The surface this binder covers is a largely hydrophobic patch of helices and strands, edged with charged side chains, on an HTH arsR-type domain-containing protein from Candidatus Methanoperedens nitroreducens. The binder, 71 residues long, lays two helices across it. Every structure and binding effect described here is computed, not measured.

Target sequence: MHDKIKVYKSRYFENHMKFNDDEQKILNQLKKDMPRKIIKILMEHPGASRKEISGEIGITDQAVSWYMKHLRTDGIIVSETLGQFNKYYVSAKAVQIMQNVLQNEPLKAI

Starting binder: QQKKKKKLEEAAKDFLRALAALASVYNRYEARIRSGRSGGSREDDRRYQRMTRRAWDAMDEAVEALEEAQQ

The predicted pose of the binder on its target:
Amino acid sequence: MHDKIKVYKSRYFENHMKFNDDEQKILNQLKKDMPRKIIKILMEHPGASRKEISGEIGITDQAVSWYMKHLRTDGIIVSETLGQFNKYYVSAKAVQIMQNVLQNEPLKAI
Amino acid sequence: QQKKKKKLEEAAKDFLRALAALASVYNRYEARIRSGRSGGSREDDRRYQRMTRRAWDAMDEAVEALEEAQQ
């Protein structure tokens, strides 16, 4: 039962809205609880480390790494490596997509 | 059925509005923070935190509305 509802919700934008693949990836990740929390931390604290993220959420560093891998693959986050330390940021592309998400809808909503 | 479709569409629009608001707040203050301008930086930080909190509260409410619209 819950799996059917989760699948429907995850594809609502693909089925009812005109978004490209990159836009849909961002929308889908922000609907999920843990990815949304990670993105929130990085928007509130650009440059946060993996340990800062895991400490804030209360999950393991390994779990954070798993989510970060997927968010990076989807183009939502980027990292800067300073020696042995990584700093994470929401990508400029992701922010631009979020900023522009309403440009297509206002024409259709009227 | 028609009511559920309209309720889902409204929740989806709320989600998109919250998303655009998050990006707007982020763009307004992120460049100022990154540039290292220190003048009124603590007041700007407090304003940024306040506006960011409001935008994320709106996002959380929109996600909740999406979940409710599917029930």
């Amino acid at each position: 039962m819950h799996d059917k509802i989760k699948v429907y919700k995850s594809r609502y934008f693909e089925n009812h809205m005109k978004f490209n693949d990159d836009e849909q990836k961002i929308l889908n990740q922000l609907k999920k609880d843990m990815p949304r929390k990670i993105i929130k931390i990085l928007m509130e604290h650009p440059g946060a480390s993996r340990k800062e993220i895991s400490g804030e959420i209360g999950i393991t560093d390994q779990a954070v790494s798993w989510y970060m891998k997927h968010l990076r693959t989807d183009g939502i986050i980027v990292s800067e490596t300073l020696g042995q330390f990584n700093k994470y940021y929401v990508s400029a592309k992701a922010v631009q997509i979020m900023q522009n998400v309403l440009q297509n809808e206002p024409l259709k909503a009227i | 059925q028609q009511k559920k479709k309209k309720k889902l569409e409204e929740a989806a629009k709320d989600f998109l509005r919250a998303l655009a608001a998050l990006a707007s707040v982020y763009n307004r203050y992120e460049a100022r923070i990154r540039s290292g301008r220190s003048g009124g930086s603590r007041e700007d930080d407090r304003r940024y935190q306040r506006m960011t909190r409001r935008a994320w509260d709106a996002m959380d409410e929109a996600v909740e509305a999406l979940e409710e619209a599917q029930q």

Does a variant with lysine in place of both Ala20 and Arg34 hold the target more tightly? Seemingly not; its predicted grip loosens. Ala20 sits against the target's Leu102, whereas the long, charged lysine only grazes that hydrophobic spot. Position 34 makes no lasting contact either way, so Lys20 is the likelier culprit. The starting design remains the current lead.

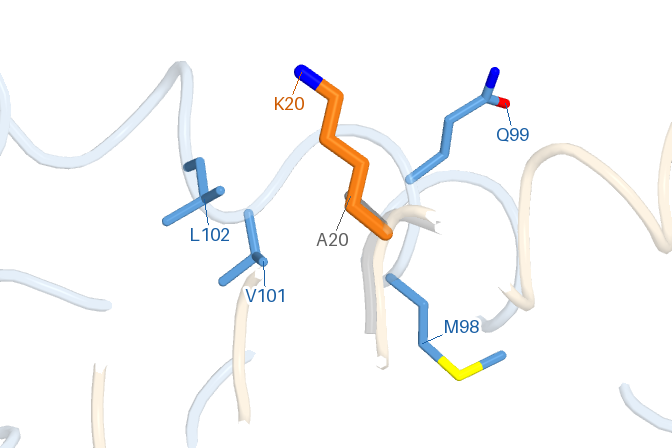
Lysine in place of Ala20 near target Met98, Gln99 and Leu102, with the old side chain gray, the new orange and the target blue. Dashes in these pictures mark polar contacts in a single prediction; the text goes by what most predictions agree on, which may be fewer bonds.

Does isoleucine in place of Leu22 give tighter binding than the current lead? Yes, the prediction is tighter, and the swap is kept. Both residues reach from the first helix to the target's Met43 and Met98. The branched shape may fit these methionines better, though the unchanged partners do not explain the gain.

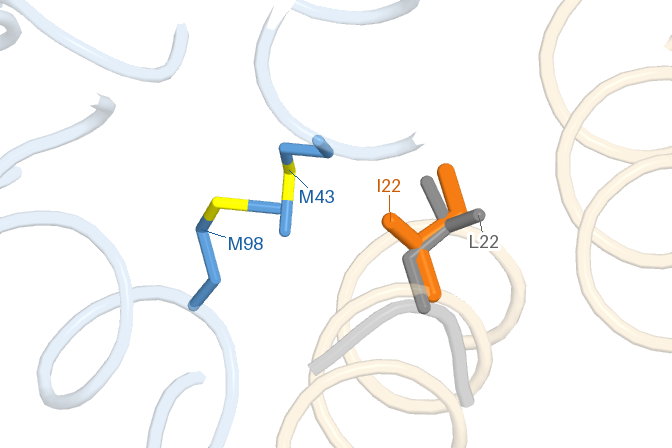
Isoleucine in place of Leu22, with target Met43 and Met98.

Do isoleucine in place of Val25 and phenylalanine in place of Trp56 make the binder stickier? Yes, it is predicted to be stickier, and both swaps carry forward. Position 25 stays off the target. On the second helix, the smaller ring at 56 keeps the target's Arg36, Ile39 and Lys40 and trades Leu30 for Met43, while the binder's Met59 picks up Leu30. The ring may seat better, but the swaps' shares cannot be separated.

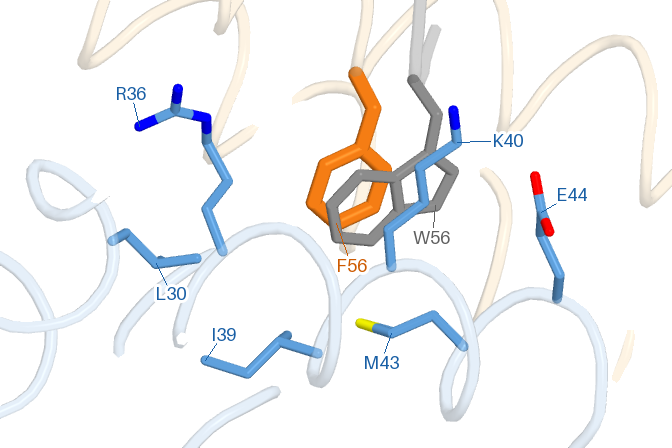
Phenylalanine in place of Trp56, with target Leu30, Arg36, Ile39, Lys40 and Met43.

Is it bad news to put lysine in place of Ala20 and proline in place of Ala23? Yes, very bad for predicted binding. Lys20 again only skims the target. Ala23 nestles against the target's Met98 and Gln99; proline instead makes a backbone hydrogen bond to Gln99, and the binder's Asn27 loses its own bond there. Proline may distort the helix, adding to the lysine's likely cost.

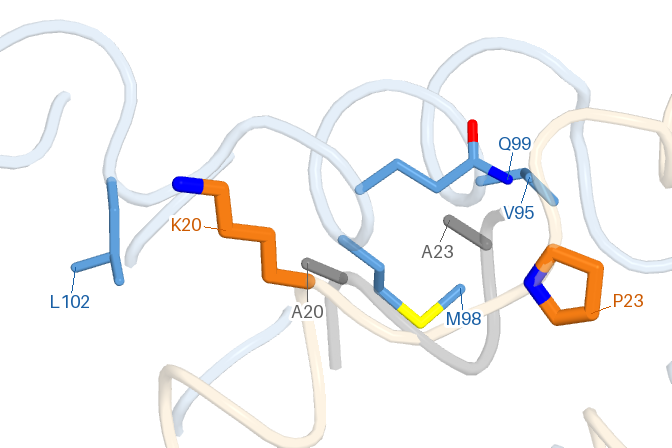
Lysine in place of Ala20 and proline in place of Ala23, with target Met98, Gln99 and Leu102.

Would asparagine in place of Gln70 compromise the binder's hold? Yes, severely, in the model. Gln70, at the end of the second helix, rests against the target's Lys9. The shorter asparagine finds no lasting partner, and the binder settles differently. Reach may matter, though that lost contact hardly explains so large a drop.

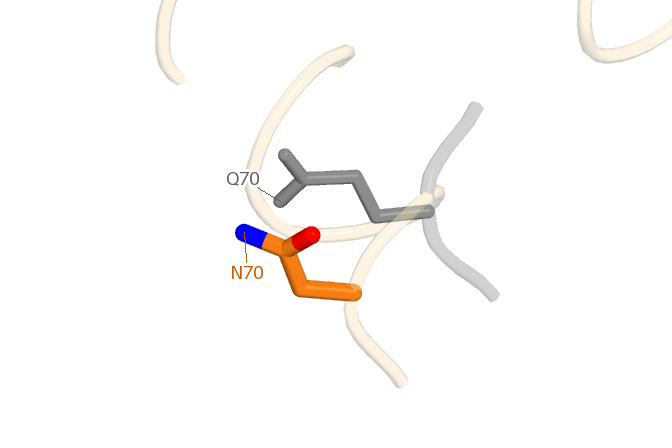
Asparagine in place of Gln70, with the old binder overlaid on the new pose and no target residue near enough to draw.

With asparagine in place of both Tyr26 and Gln70, would binding remain the same? No, it is predicted to fall steeply. Tyr26 spans the target's Met43 and Val95, while the small, polar asparagine reaches only Met43. Asn70 merely brushes the target's Ser10. Since Asn70 does so badly alone, the cost at 26 is unclear.

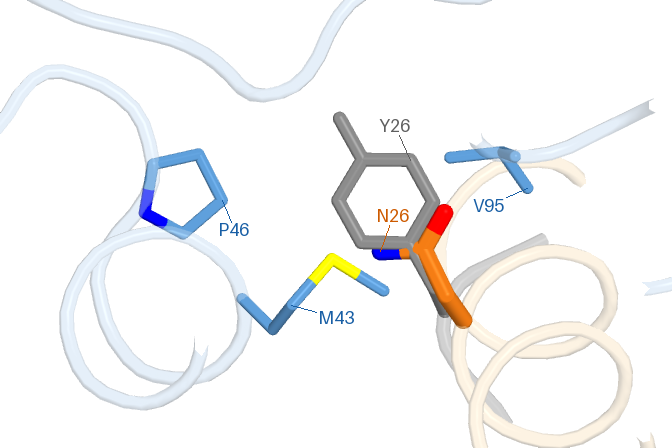
Asparagine in place of Tyr26, with target Met43, Pro46 and Val95.

Does the variant with glycine in place of Ala12 hold on more tightly? Seemingly not; its predicted grip stays similar, and the current lead stands. Removing the methyl group ends a contact with the target's Phe13, which apparently contributes little.

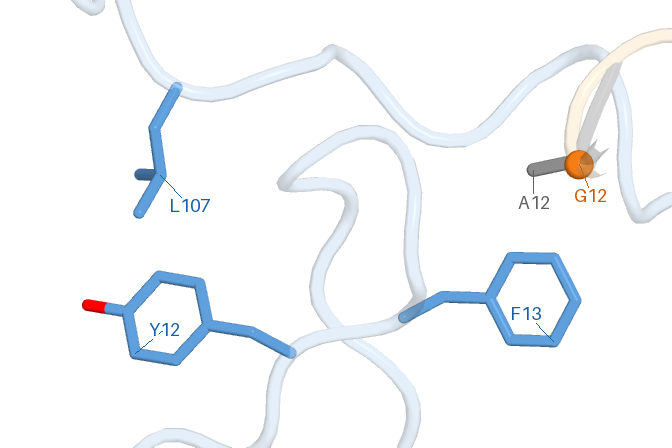
Glycine in place of Ala12, with target Tyr12 and Phe13.

Do glutamine in place of Glu30 and leucine in place of Met59 give tighter binding? Yes, modelled binding tightens, and this variant becomes the current lead. Gln30 sheds a charge and just reaches the target's Pro46, where glutamate had no partner. Leu59 keeps methionine's contact with the target's Arg36 but gives up Leu30. These contacts do not reveal why the pair helps, or which swap matters.

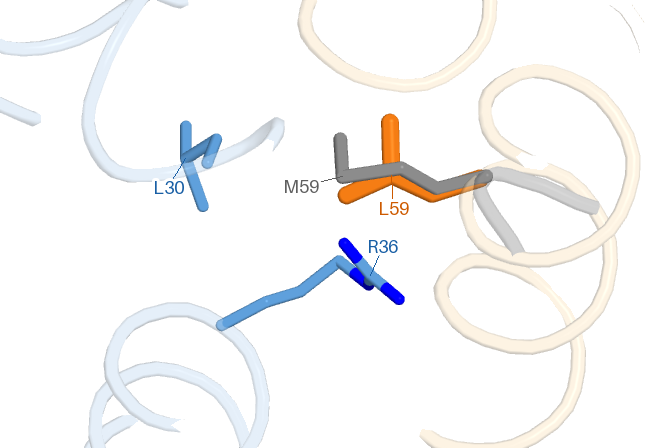
Leucine in place of Met59, with target Leu30 and Arg36.

Does arginine in place of Leu59 make the binder stickier? No, it is predicted to be far less sticky. Leucine lies against the target's Arg36. Arginine gains a hydrogen bond to the backbone of the target's Leu30 but brings its positive charge close to Arg36, and repulsion probably outweighs the new bond.

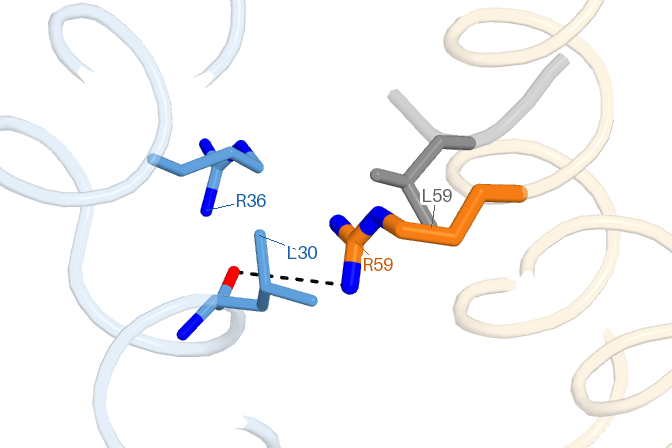
Arginine in place of Leu59, with target Leu30 and Arg36.

Is leucine in place of Tyr48 bad news for binding? Yes, the prediction is weaker. From the second helix, Tyr48 touches the target's Met43 and Glu44 and hydrogen-bonds to the Met43 backbone. Leucine, shorter and with no side-chain donor, loses all of this, which plausibly explains the decline.

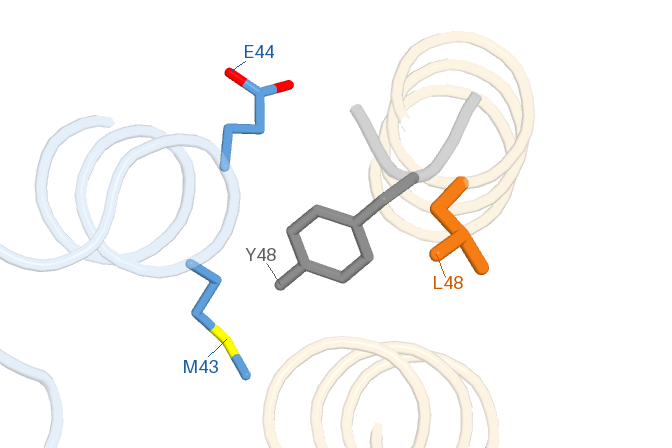
Leucine in place of Tyr48, with target Met43 and Glu44.

Would glutamate in place of Phe56 compromise the hold? Yes, the predicted hold is far worse. Phenylalanine lies among the target's Arg36, Ile39, Lys40 and Met43; with glutamate, the binder cannot be placed reliably at all. Despite their positive tips, arginine and lysine have greasy stems, and the site seems to need nonpolar bulk more than an opposite charge.

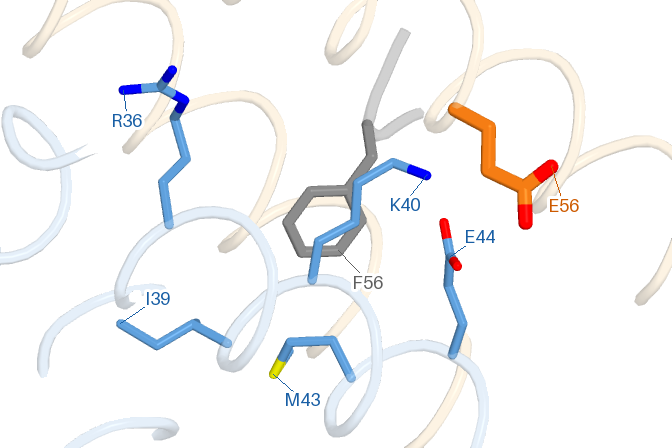
Glutamate in place of Phe56, with target Arg36, Ile39, Lys40 and Met43.

If tyrosine in place of Phe15 and glutamine in place of Phe56 were the only differences, would binding stay the same? No, computed binding drops sharply, and the binder repositions. Phe15 contacts the target's Phe13, Leu27, Leu30 and Lys31; tyrosine keeps only Leu30 of these and turns to Arg36, hydrogen-bonding to its backbone. Gln56 leaves the ring's site for the target's Glu44. Either added polar group could be unsettling a hydrophobic anchor.

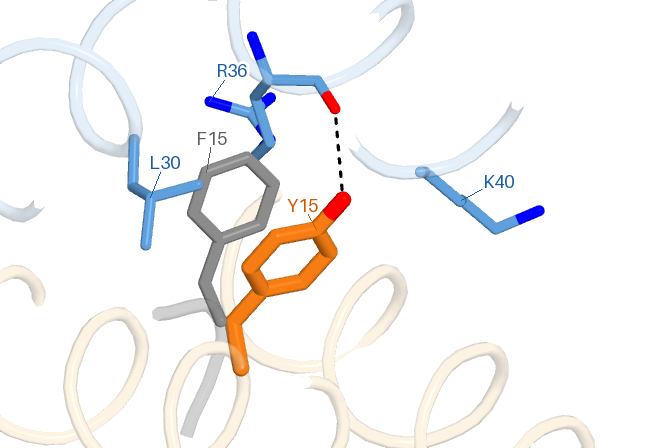
Tyrosine in place of Phe15, with target Leu30, Arg36 and Lys40 and the old binder overlaid on the new pose.

Does a variant with phenylalanine in place of Leu16 and isoleucine in place of Leu59 hold on more tightly? Seemingly not; its modelled grip loosens. Phe16 keeps leucine's target partners, Phe13, Phe19 and Val101, and adds Met17, Leu27 and Pro106. Ile59, however, nearly loses the target's Arg36, and the binder's Glu9 loses its hydrogen bond to His16. Either swap may be responsible; touching more residues need not mean fitting better.

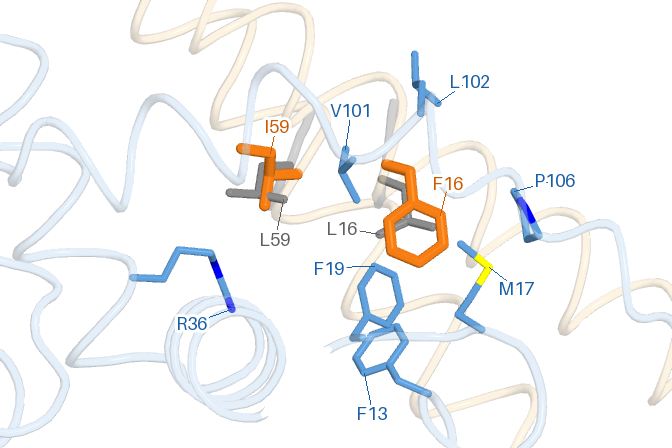
Phenylalanine in place of Leu16 and isoleucine in place of Leu59, with target Phe13, Met17, Phe19, Arg36 and Val101.

Does tyrosine in place of Phe56 bind more tightly than the current lead? No, predicted binding is much weaker. The ring keeps the target's Lys40 and Met43 but loses Arg36 and Ile39 as the binder moves. Since the bulkier tryptophan is tolerated here, the trouble is probably the hydroxyl's polarity or position more than size alone.

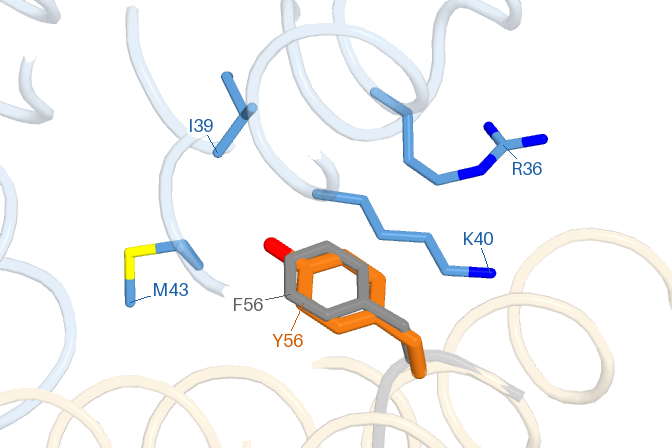
Tyrosine in place of Phe56, with target Arg36, Ile39, Lys40 and Met43.

Does glutamate in place of Leu8 make the binder stickier? No, it is predicted to be about equally sticky and is not kept. Leu8, early in the first helix, leans on the target's Glu14, while glutamate only skims Ser10 and Arg11. This edge of the interface appears forgiving.

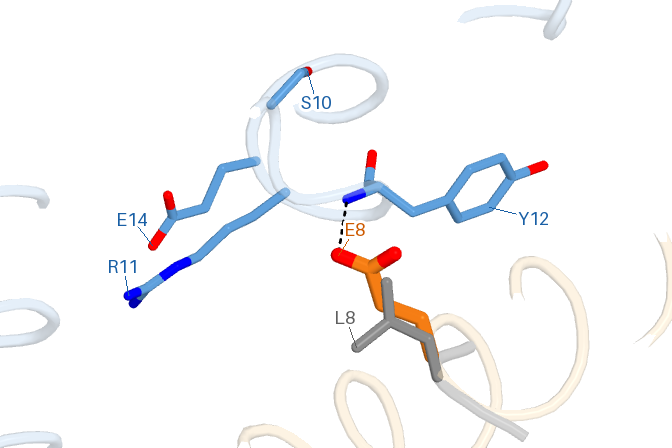
Glutamate in place of Leu8, with target Ser10, Arg11 and Glu14.

Is histidine in place of Tyr48 bad news? Neither good nor bad, by prediction, so tyrosine stays. Histidine preserves the hydrogen bond to the target's Met43 backbone and the contact with Glu44, though it no longer nestles against Met43. Set beside the leucine variant, this suggests that a ring able to donate that bond is what counts.

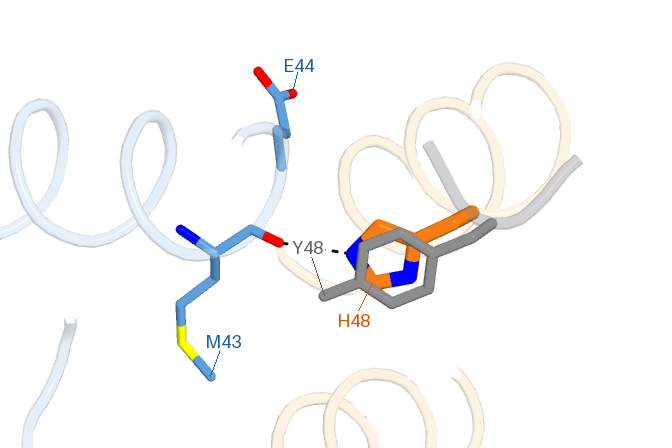
Histidine in place of Tyr48, with target Met43 and Glu44.

Would lysine in place of Ala12 and arginine in place of Gln49 compromise the hold? Unlikely; the predicted hold stays about the same, and neither swap is kept. Lys12 gives up alanine's contacts with the target's Phe13, Glu14 and Asn15. Arg49 retains glutamine's hydrogen bond to the target's His45 and adds one to the Glu44 backbone. The effects may be small or may cancel.

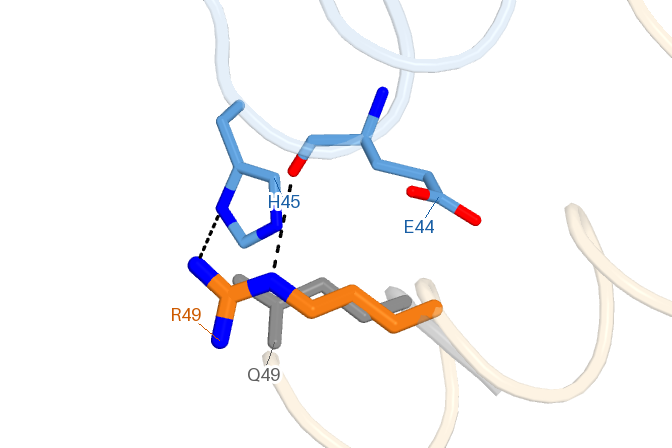
Arginine in place of Gln49, with target Glu44 and His45.

With valine in place of Tyr26 and phenylalanine in place of Leu59, would binding remain the same? No, it is expected to decrease greatly. Val26 keeps the target's Met43 and Val95 and adds Met98 and Gln99, while Phe59 adds Leu30 to Arg36, but the whole binder sits differently. Shrinking one side chain and enlarging another may tilt the helices; neither can be blamed alone.

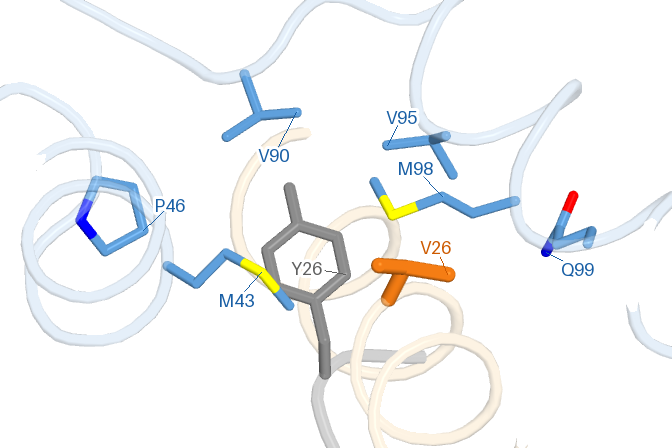
Valine in place of Tyr26, with target Met43, Val95, Met98 and Gln99.

Does the variant with isoleucine in place of Leu8 and arginine in place of Ala12 hold on more tightly? Seemingly not; its computed grip stays similar, so the current lead stands. Ile8 loses the target's Glu14, and Arg12 leaves Phe13, Glu14 and Asn15 to brush Met17 and Phe19. Again, these binder positions seem to carry little weight.

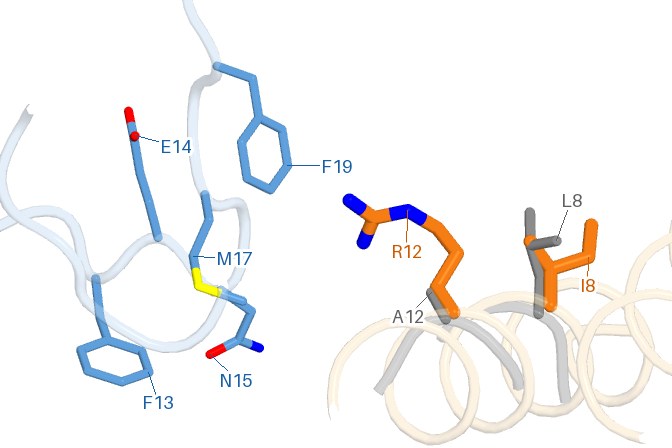
Isoleucine in place of Leu8 and arginine in place of Ala12, with target Phe13, Glu14, Asn15, Met17 and Phe19.

The best design overall carries Ile22, Ile25, Gln30, Phe56 and Leu59. It is predicted to bind far better than the starting design, with a confidently modelled interface.

Final binder: QQKKKKKLEEAAKDFLRALAAIASIYNRYQARIRSGRSGGSREDDRRYQRMTRRAFDALDEAVEALEEAQQ

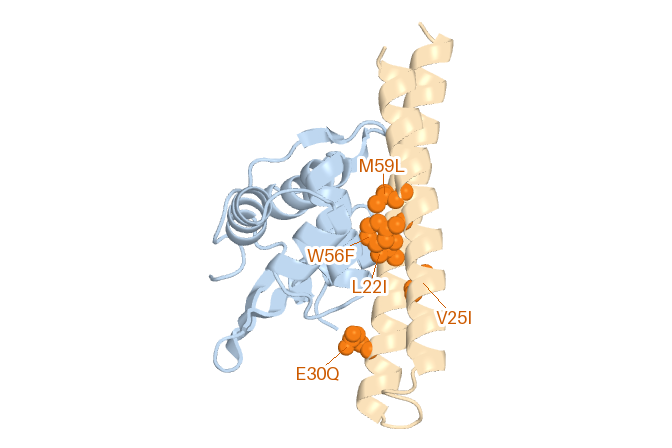
The final complex, with the target pale blue, the binder pale orange and the side chains that differ from the start as orange spheres.

For this target, the predictions favor a hydrophobic center with polar contacts around it. On the binder's first helix, Phe15, Leu16, Leu19, Ile22 and Tyr26 cover the target's Phe13, Leu27, Leu30, Met43, Val95 and Met98, with small alanines at 20 and 23. On the second, they favor phenylalanine at 56, leucine at 59 beside the salt bridge from Asp60 to the target's Arg36, a hydrogen-bonding ring at 48, and glutamine at 70, which in the final model bonds to the target's Glu14. Binder positions 8 and 12 tolerate variety. The predictions argue against glutamate or tyrosine at 56, positive charge at 59, leucine at 48 and asparagine at 70, and, less certainly because they come only in pairs of swaps, lysine at 20, proline at 23 and smaller residues at 26.